# Side-chain replacements in a minibinder against FMN reductase NtaB

The target is FMN reductase (NADH) NtaB from Alphaproteobacteria.

Target sequence: MSEQAQIFDPAEADPRSFRDALGKFATGVTVITCMTPTGPIGITANSFASLSLTPPLVLWSPAKRSSRYPFYVAADYFAIHVLGAGQAALSSGFARSGDAFGAIDWRESAHRTPLIEGCLSRFECRNIAQHDGGDHTVVIGQVIEVETRDGAPLIFSAGQFGTFDG

Starting binder sequence: KVYIVYSTETYNRIFRYLYDTFGYNPSGESTYGRHLEDEDVLALFDVFDRAYERTGSVDRALEAIKRYARRKFGVR

Structure prediction before any mutation:
Amino acid sequence: MSEQAQIFDPAEADPRSFRDALGKFATGVTVITCMTPTGPIGITANSFASLSLTPPLVLWSPAKRSSRYPFYVAADYFAIHVLGAGQAALSSGFARSGDAFGAIDWRESAHRTPLIEGCLSRFECRNIAQHDGGDHTVVIGQVIEVETRDGAPLIFSAGQFGTFDG
Amino acid sequence: KVYIVYSTETYNRIFRYLYDTFGYNPSGESTYGRHLEDEDVLALFDVFDRAYERTGSVDRALEAIKRYARRKFGVR
């Protein structure tokens, strides 16, 4: 085990070095859905964070280069689904394609938001603000409905899915 | 759409390779200023699925995506 730290300016180092440093932060995994003119889409993401309790606000950050990006910025509503430990296949499906709804249980909300059933937590949101974040946009959602259940979360760290047995 | 469902262990092997090679994470980002476009990610998984359907072997399917990635992106 190396005991020496690596110190670098991310603007001057190999870009992989900064990404590797970011990867030390383990996250949960989400699938985020919205409706488009041609049907529902989803995207796997690990940029979800809480923001405010009063009002109830959350955020996530779609990449501007993603072909799915324009739909999330334009959508009035979206849903964030926190994945449970047994849902690696759901994560993989929406990482590979926005159209991975074929074999899953989902429905439309009153606002036409695609809602996936069976996730650990689900936050239906109104899209209330977008802020420039460089090569990403920070999307702020006001949470208008929550569904939640007991279970262990799906965790992602450095290319590996795992769980936390709390 | 309907995709082949693998075990978590198999997904870990796929995602470990993608992470080690591209710095890939669930949001679809990559390193070195080379971003995997959504179509590239889809293609990598399609190559894996097709090789798995032909061989029944996760090992051979992983070899297939490594060969594809070497050809298309010049990676290891």

All structures and binding effects here are computed rather than measured, and may be mistaken.

## Design 1: Y32F

Binder loop residue Y32, which rests against target D14 and R16, loses its hydroxyl. Predicted affinity is essentially unchanged, and the starting binder stays. F32 makes no consistent contact, suggesting that the original packing contributes little.

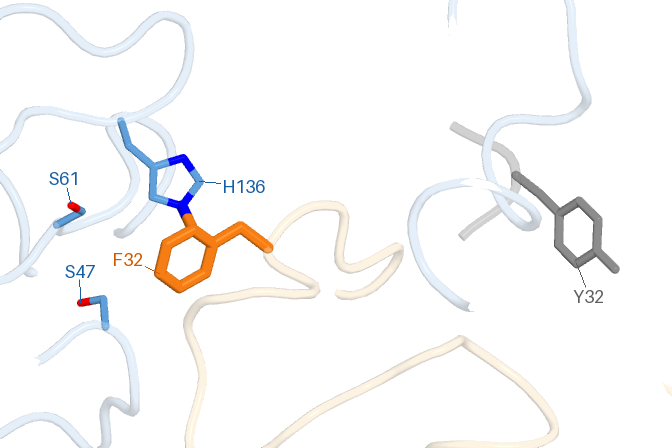
Y32F near target S47, S61 and H136, with the old binder overlaid on the new pose, the old side chain gray, the new one orange and target residues blue. Here and below, any dashes link polar atoms that lie close in one sampled model; the text goes by what most predictions agree on, which may be fewer bonds.

## Design 2: D38E

In the binder's second helix, D38 hydrogen-bonds to target S66 and S67 and forms a salt bridge with R68. The modelled interface holds level, so D38 stays. Glutamate preserves these interactions, and the site appears to accept either acid.

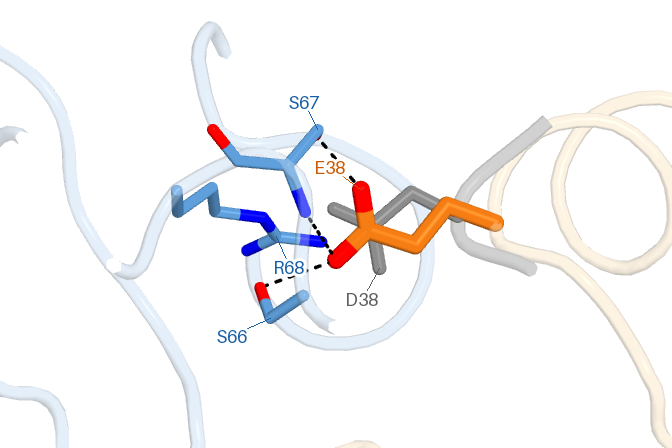
D38E with target S66, S67 and R68.

## Design 3: Y3N

Near the binder's N-terminus, Y3 packs against target R96, S97 and A100 and hydrogen-bonds to S97. Predicted affinity is lower with asparagine, which is dropped. N3 finds no stable partner, and binder K1 and V2 lose contact with target G102. The large ring probably anchors this loop.

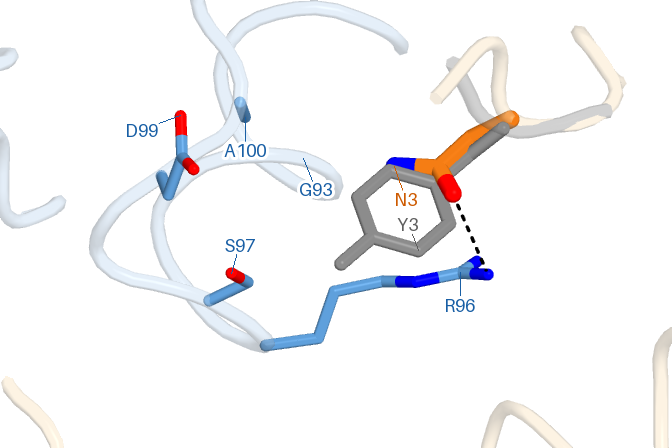
Y3N with target R96, S97, D99 and A100.

## Design 4: V2L, Y11H and Y24N

Binder V2 contacts target G102 and A103, Y11 in the first helix covers target A88, A89, S92 and F161, and Y24 grazes target A95. The combination is far inferior by the score and is discarded. No reliable pose emerges. Losing the broad packing of Y11 is a plausible cause, but the replacements cannot be separated.

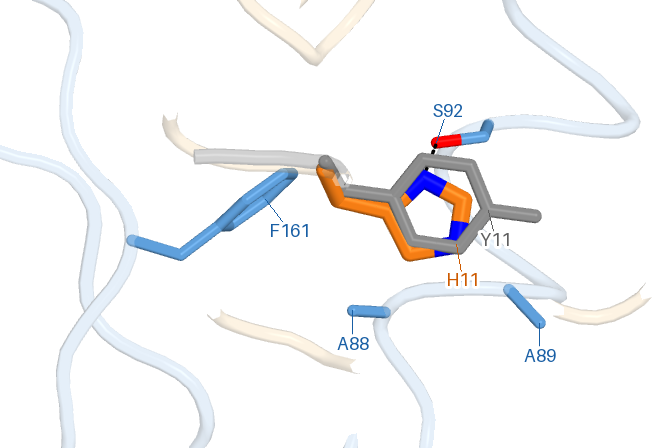
Y11H with target A88, A89, S92 and F161.

## Design 5: E29P, V41D and D46L

Binder loop residue E29 lies at the edge of target R19, A63 and H136. In the second helix, V41 packs against target R96 and D46 pairs with its charge. The modelled interface deteriorates sharply, and the starting binder again stays. The binder cannot be placed with confidence, leaving the cause uncertain: leucine cannot form the salt bridge, aspartate removes a nonpolar contact, and proline may distort the loop.

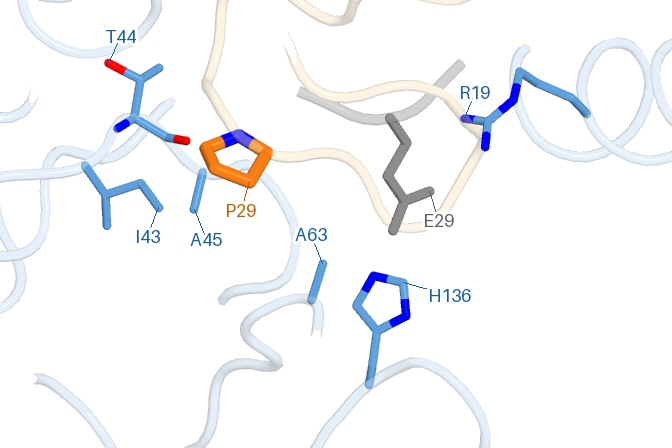
E29P overlaid on the earlier pose, near target R19, T44, A63 and H136.

## Design 6: Y19W and T31Y

Y19, in the binder's first helix, packs against target A158 and G159 and has a backbone hydrogen bond to target R16. Binder loop residue T31 touches target R16 and R19. Predicted affinity is higher, making this the best design so far. W19 keeps the old contacts and also reaches target R19 and G23, while Y31 rests on target R16. The wider coverage may help, although neither replacement can be credited alone.

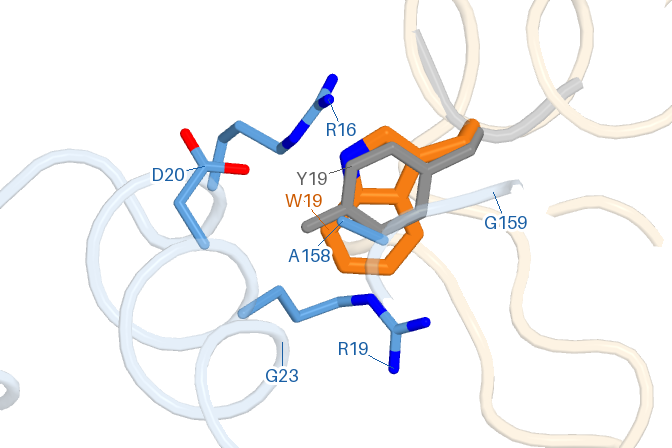
Y19W with target R16, R19, G23, A158 and G159.

## Design 7: P26I

At this stage, binder loop residue P26 packs only against target F156. With isoleucine, the modelled interface improves, and the replacement is carried forward. I26 contacts target V29, T44, N46 and F156, and binder F15 gains packing on target F156 and G159. The branched side chain probably fills this partly nonpolar site more completely than proline.

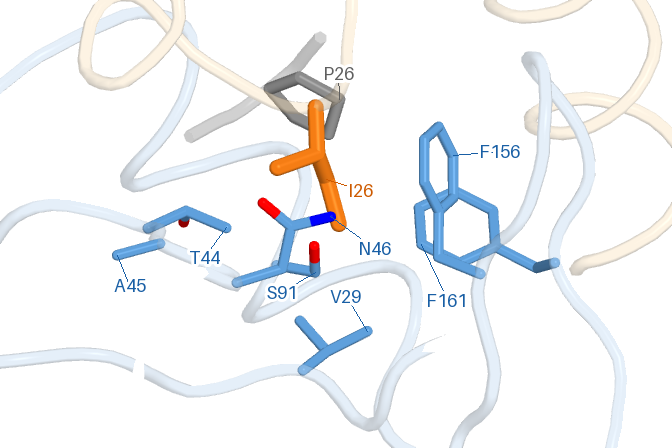
P26I with target V29, T44, N46 and F156.

## Design 8: N25D, E29H and L42E

Binder N25 hydrogen-bonds to target N46, E29 skims target S61, A63 and H136, and L42 lightly touches target R96. The variant is superior by the score, and all three replacements join the best design so far. D25 forms a salt bridge with target R19, H29 packs against target H136, and binder S27 now hydrogen-bonds to target N46. E42 remains peripheral. The charge pair and ring contact are both plausible contributors.

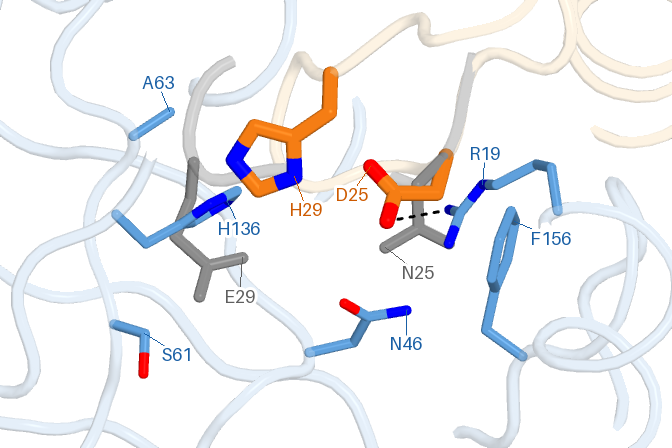
E29H and N25D with target R19, N46 and H136, the old binder overlaid on the new pose.

## Design 9: Y3K, Y31H and Y32M

Binder Y3 lies against target R96, S97 and A100, while Y31 and Y32 now touch target R19 and P15, respectively. Predicted affinity is much lower, and the set is rejected. K3 brings a positive charge close to target R96, and the binder's N-terminus loses its hold on target G102. H31 hydrogen-bonds to target D135, and M32 spreads over target P15, F18 and R19. Loss of the Y3 ring, compounded by repulsion, may outweigh these new contacts.

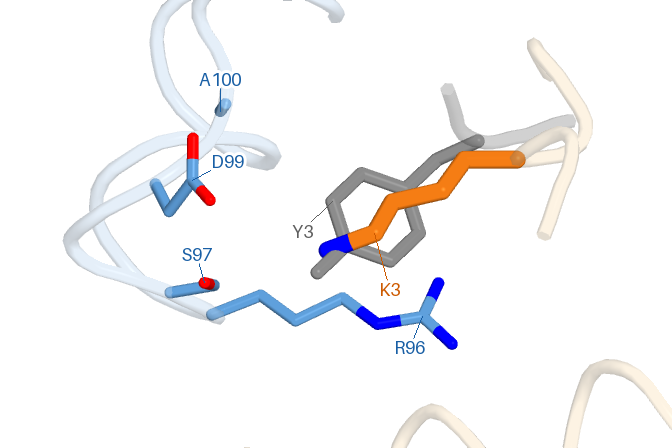
Y3K with target R96, S97 and A100.

## Design 10: W19Y

Binder W19, which spans target R19, D20, G23, A158 and G159, reverts to tyrosine. The score barely moves, so W19 stays. Y19 covers less surface but retains target A158 and G159 and hydrogen-bonds to target D20. Either ring seems adequate here, which cautions against crediting tryptophan alone for design 6.

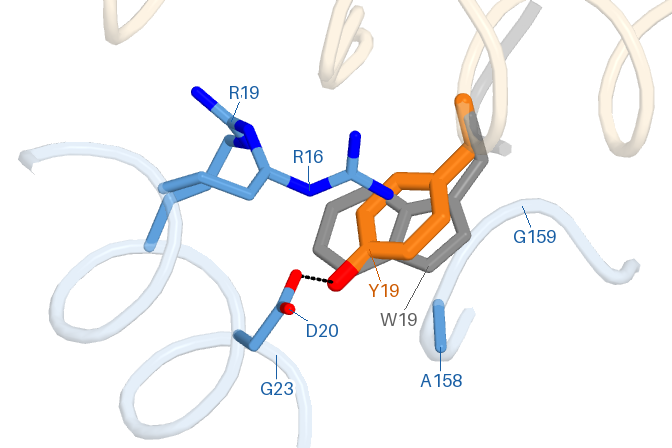
W19Y with target R19, D20, G23, A158 and G159.

## Design 11: N12H

In the binder's first helix, N12 packs against target Q160 and F161 and hydrogen-bonds to the F161 backbone. The modelled interface deteriorates, and N12 is retained. Histidine only brushes target G159 and F161 and loses the hydrogen bond. The compact amide probably fits this exposed backbone better than a ring.

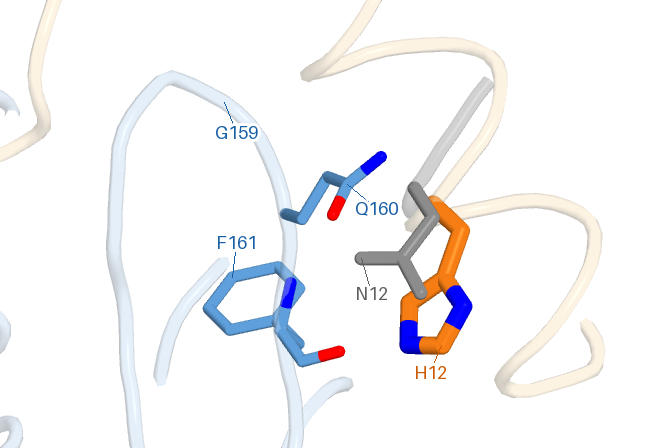
N12H with target G159, Q160 and F161.

## Design 12: K1P and Y31N

Binder K1 makes backbone hydrogen bonds with target D99 and G102, and Y31 rests on target R19. Predicted affinity is about the same, and neither replacement is adopted. P1 merely packs against target D99, while N31 touches target R16 and R19. Neither the terminal hydrogen bonds nor the ring at position 31 appears essential.

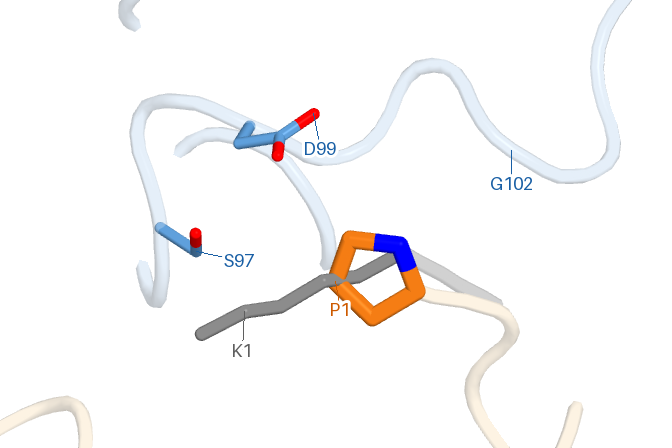
K1P with target D99 and G102.

## Design 13: N12D and D20W

Binder N12 engages target Q160 and F161, and binder D20 has a backbone hydrogen bond to target R16. This pair is inferior by the score and is set aside. D12 still hydrogen-bonds to the target F161 backbone but loses Q160, and W20 adds no contact. The lost packing may matter, as may removing an acid near the target's arginines.

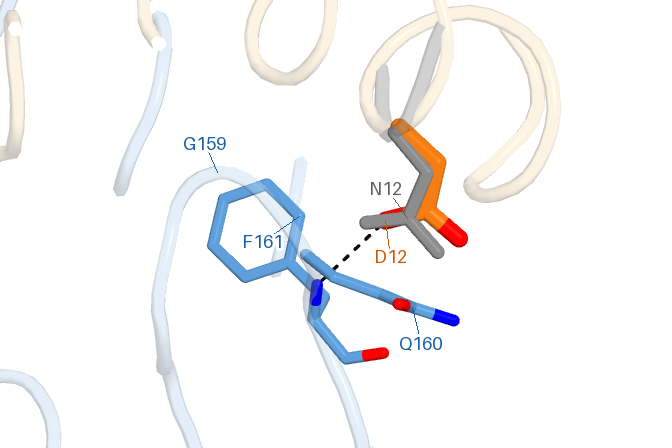
N12D with target G159, Q160 and F161.

## Design 14: Y3S and T21I

Binder Y3 contacts target R96, S97 and A100, while T21 in the first helix just reaches target R16. Predicted affinity is lower, so both original residues stay. I21 remains marginal, S3 only grazes target R96, and the binder's N-terminus again loses target G102. As with asparagine and lysine, the missing ring is the likeliest explanation.

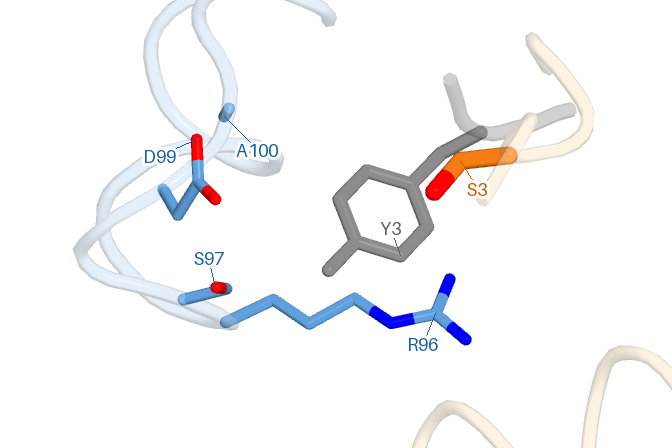
Y3S with target R96, S97 and A100.

## Design 15: D20F, G23A and E42I

Binder D20 and G23 have backbone hydrogen bonds to target R16 and R19, respectively, and E42 sits at the fringe of target R96 and S97. The modelled interface deteriorates, and the replacements are not kept. Both hydrogen bonds survive and A23 adds packing on target R16, but binder D38 loses its bond to target S66. The contacts offer no clear explanation, though removing two acids may weaken attraction to this arginine-rich surface.

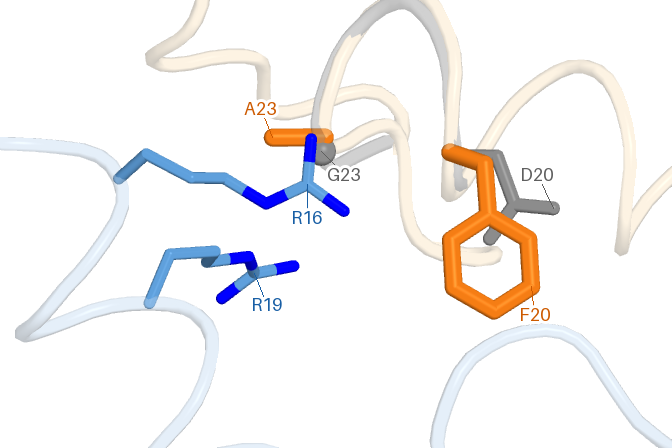
G23A and D20F with target R16 and R19.

## Design 16: V2S and E42Q

Binder V2 packs against target G102 and A103, and E42 lies loosely beside target R96 and S97. The variant is comparable by the score, leaving the best design so far in place. S2 hydrogen-bonds to the target A103 backbone, perhaps offsetting the lost packing. Q42 stays peripheral, suggesting that charge here matters little.

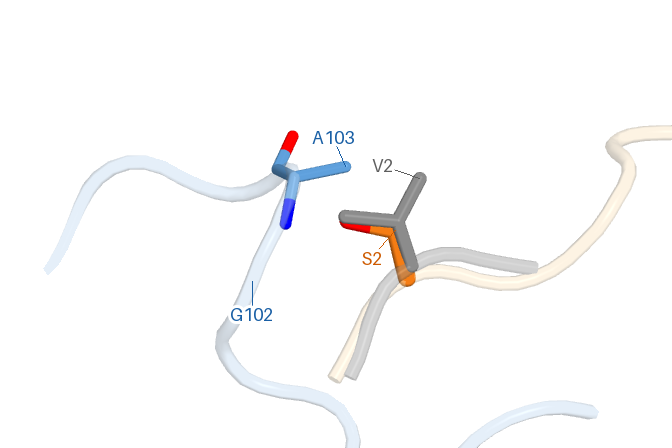
V2S with target G102 and A103.

## The resulting binder and the target's preferences

Design 8 is the best overall, carrying Y19W, N25D, P26I, E29H, T31Y and L42E. Its predicted affinity is much higher than that of the starting binder, and its interface is modelled with confidence.

Final binder sequence: KVYIVYSTETYNRIFRYLWDTFGYDISGHSYYGRHLEDEDVEALFDVFDRAYERTGSVDRALEAIKRYARRKFGVR

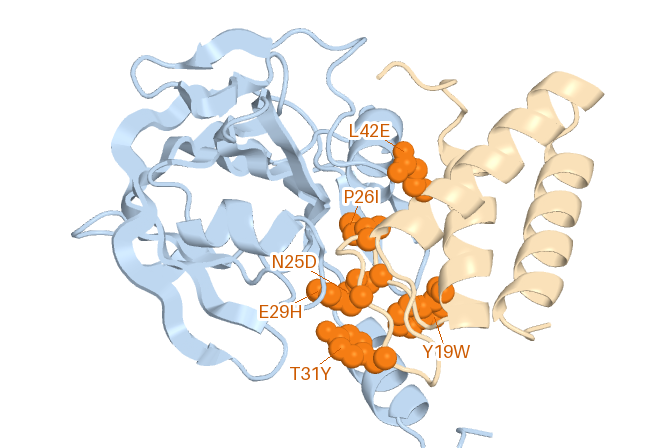
The final complex, with the target pale blue, the binder pale orange and side chains that differ from the start as orange spheres.

The predictions favor tyrosine at binder position 3, against target R96, S97 and A100, and asparagine at 12, beside target Q160 and F161. They also favor isoleucine at 26, against target V29, T44, N46 and F156, the only replacement that raises predicted affinity when made alone. Position 19 accepts tryptophan or tyrosine. Binder Y11 and F15 supply aromatic packing around target S92 and F161, although neither is tested alone.

Acids complement the target's arginines in the model: binder D25 pairs with R19, E37 with R65, D38 with R68, and D46 and D49 with R96. Their individual contributions are unresolved, and glutamate also serves at 38. Binder H29 adds packing on target H136, while positions 1, 2, 31, 32 and 42 tolerate some variation.

The predictions disfavor small or positively charged side chains at binder position 3 and histidine at 12. On weaker evidence from combined replacements, they also discourage disturbing binder Y11 or exchanging binder D20 and D46 for hydrophobic residues.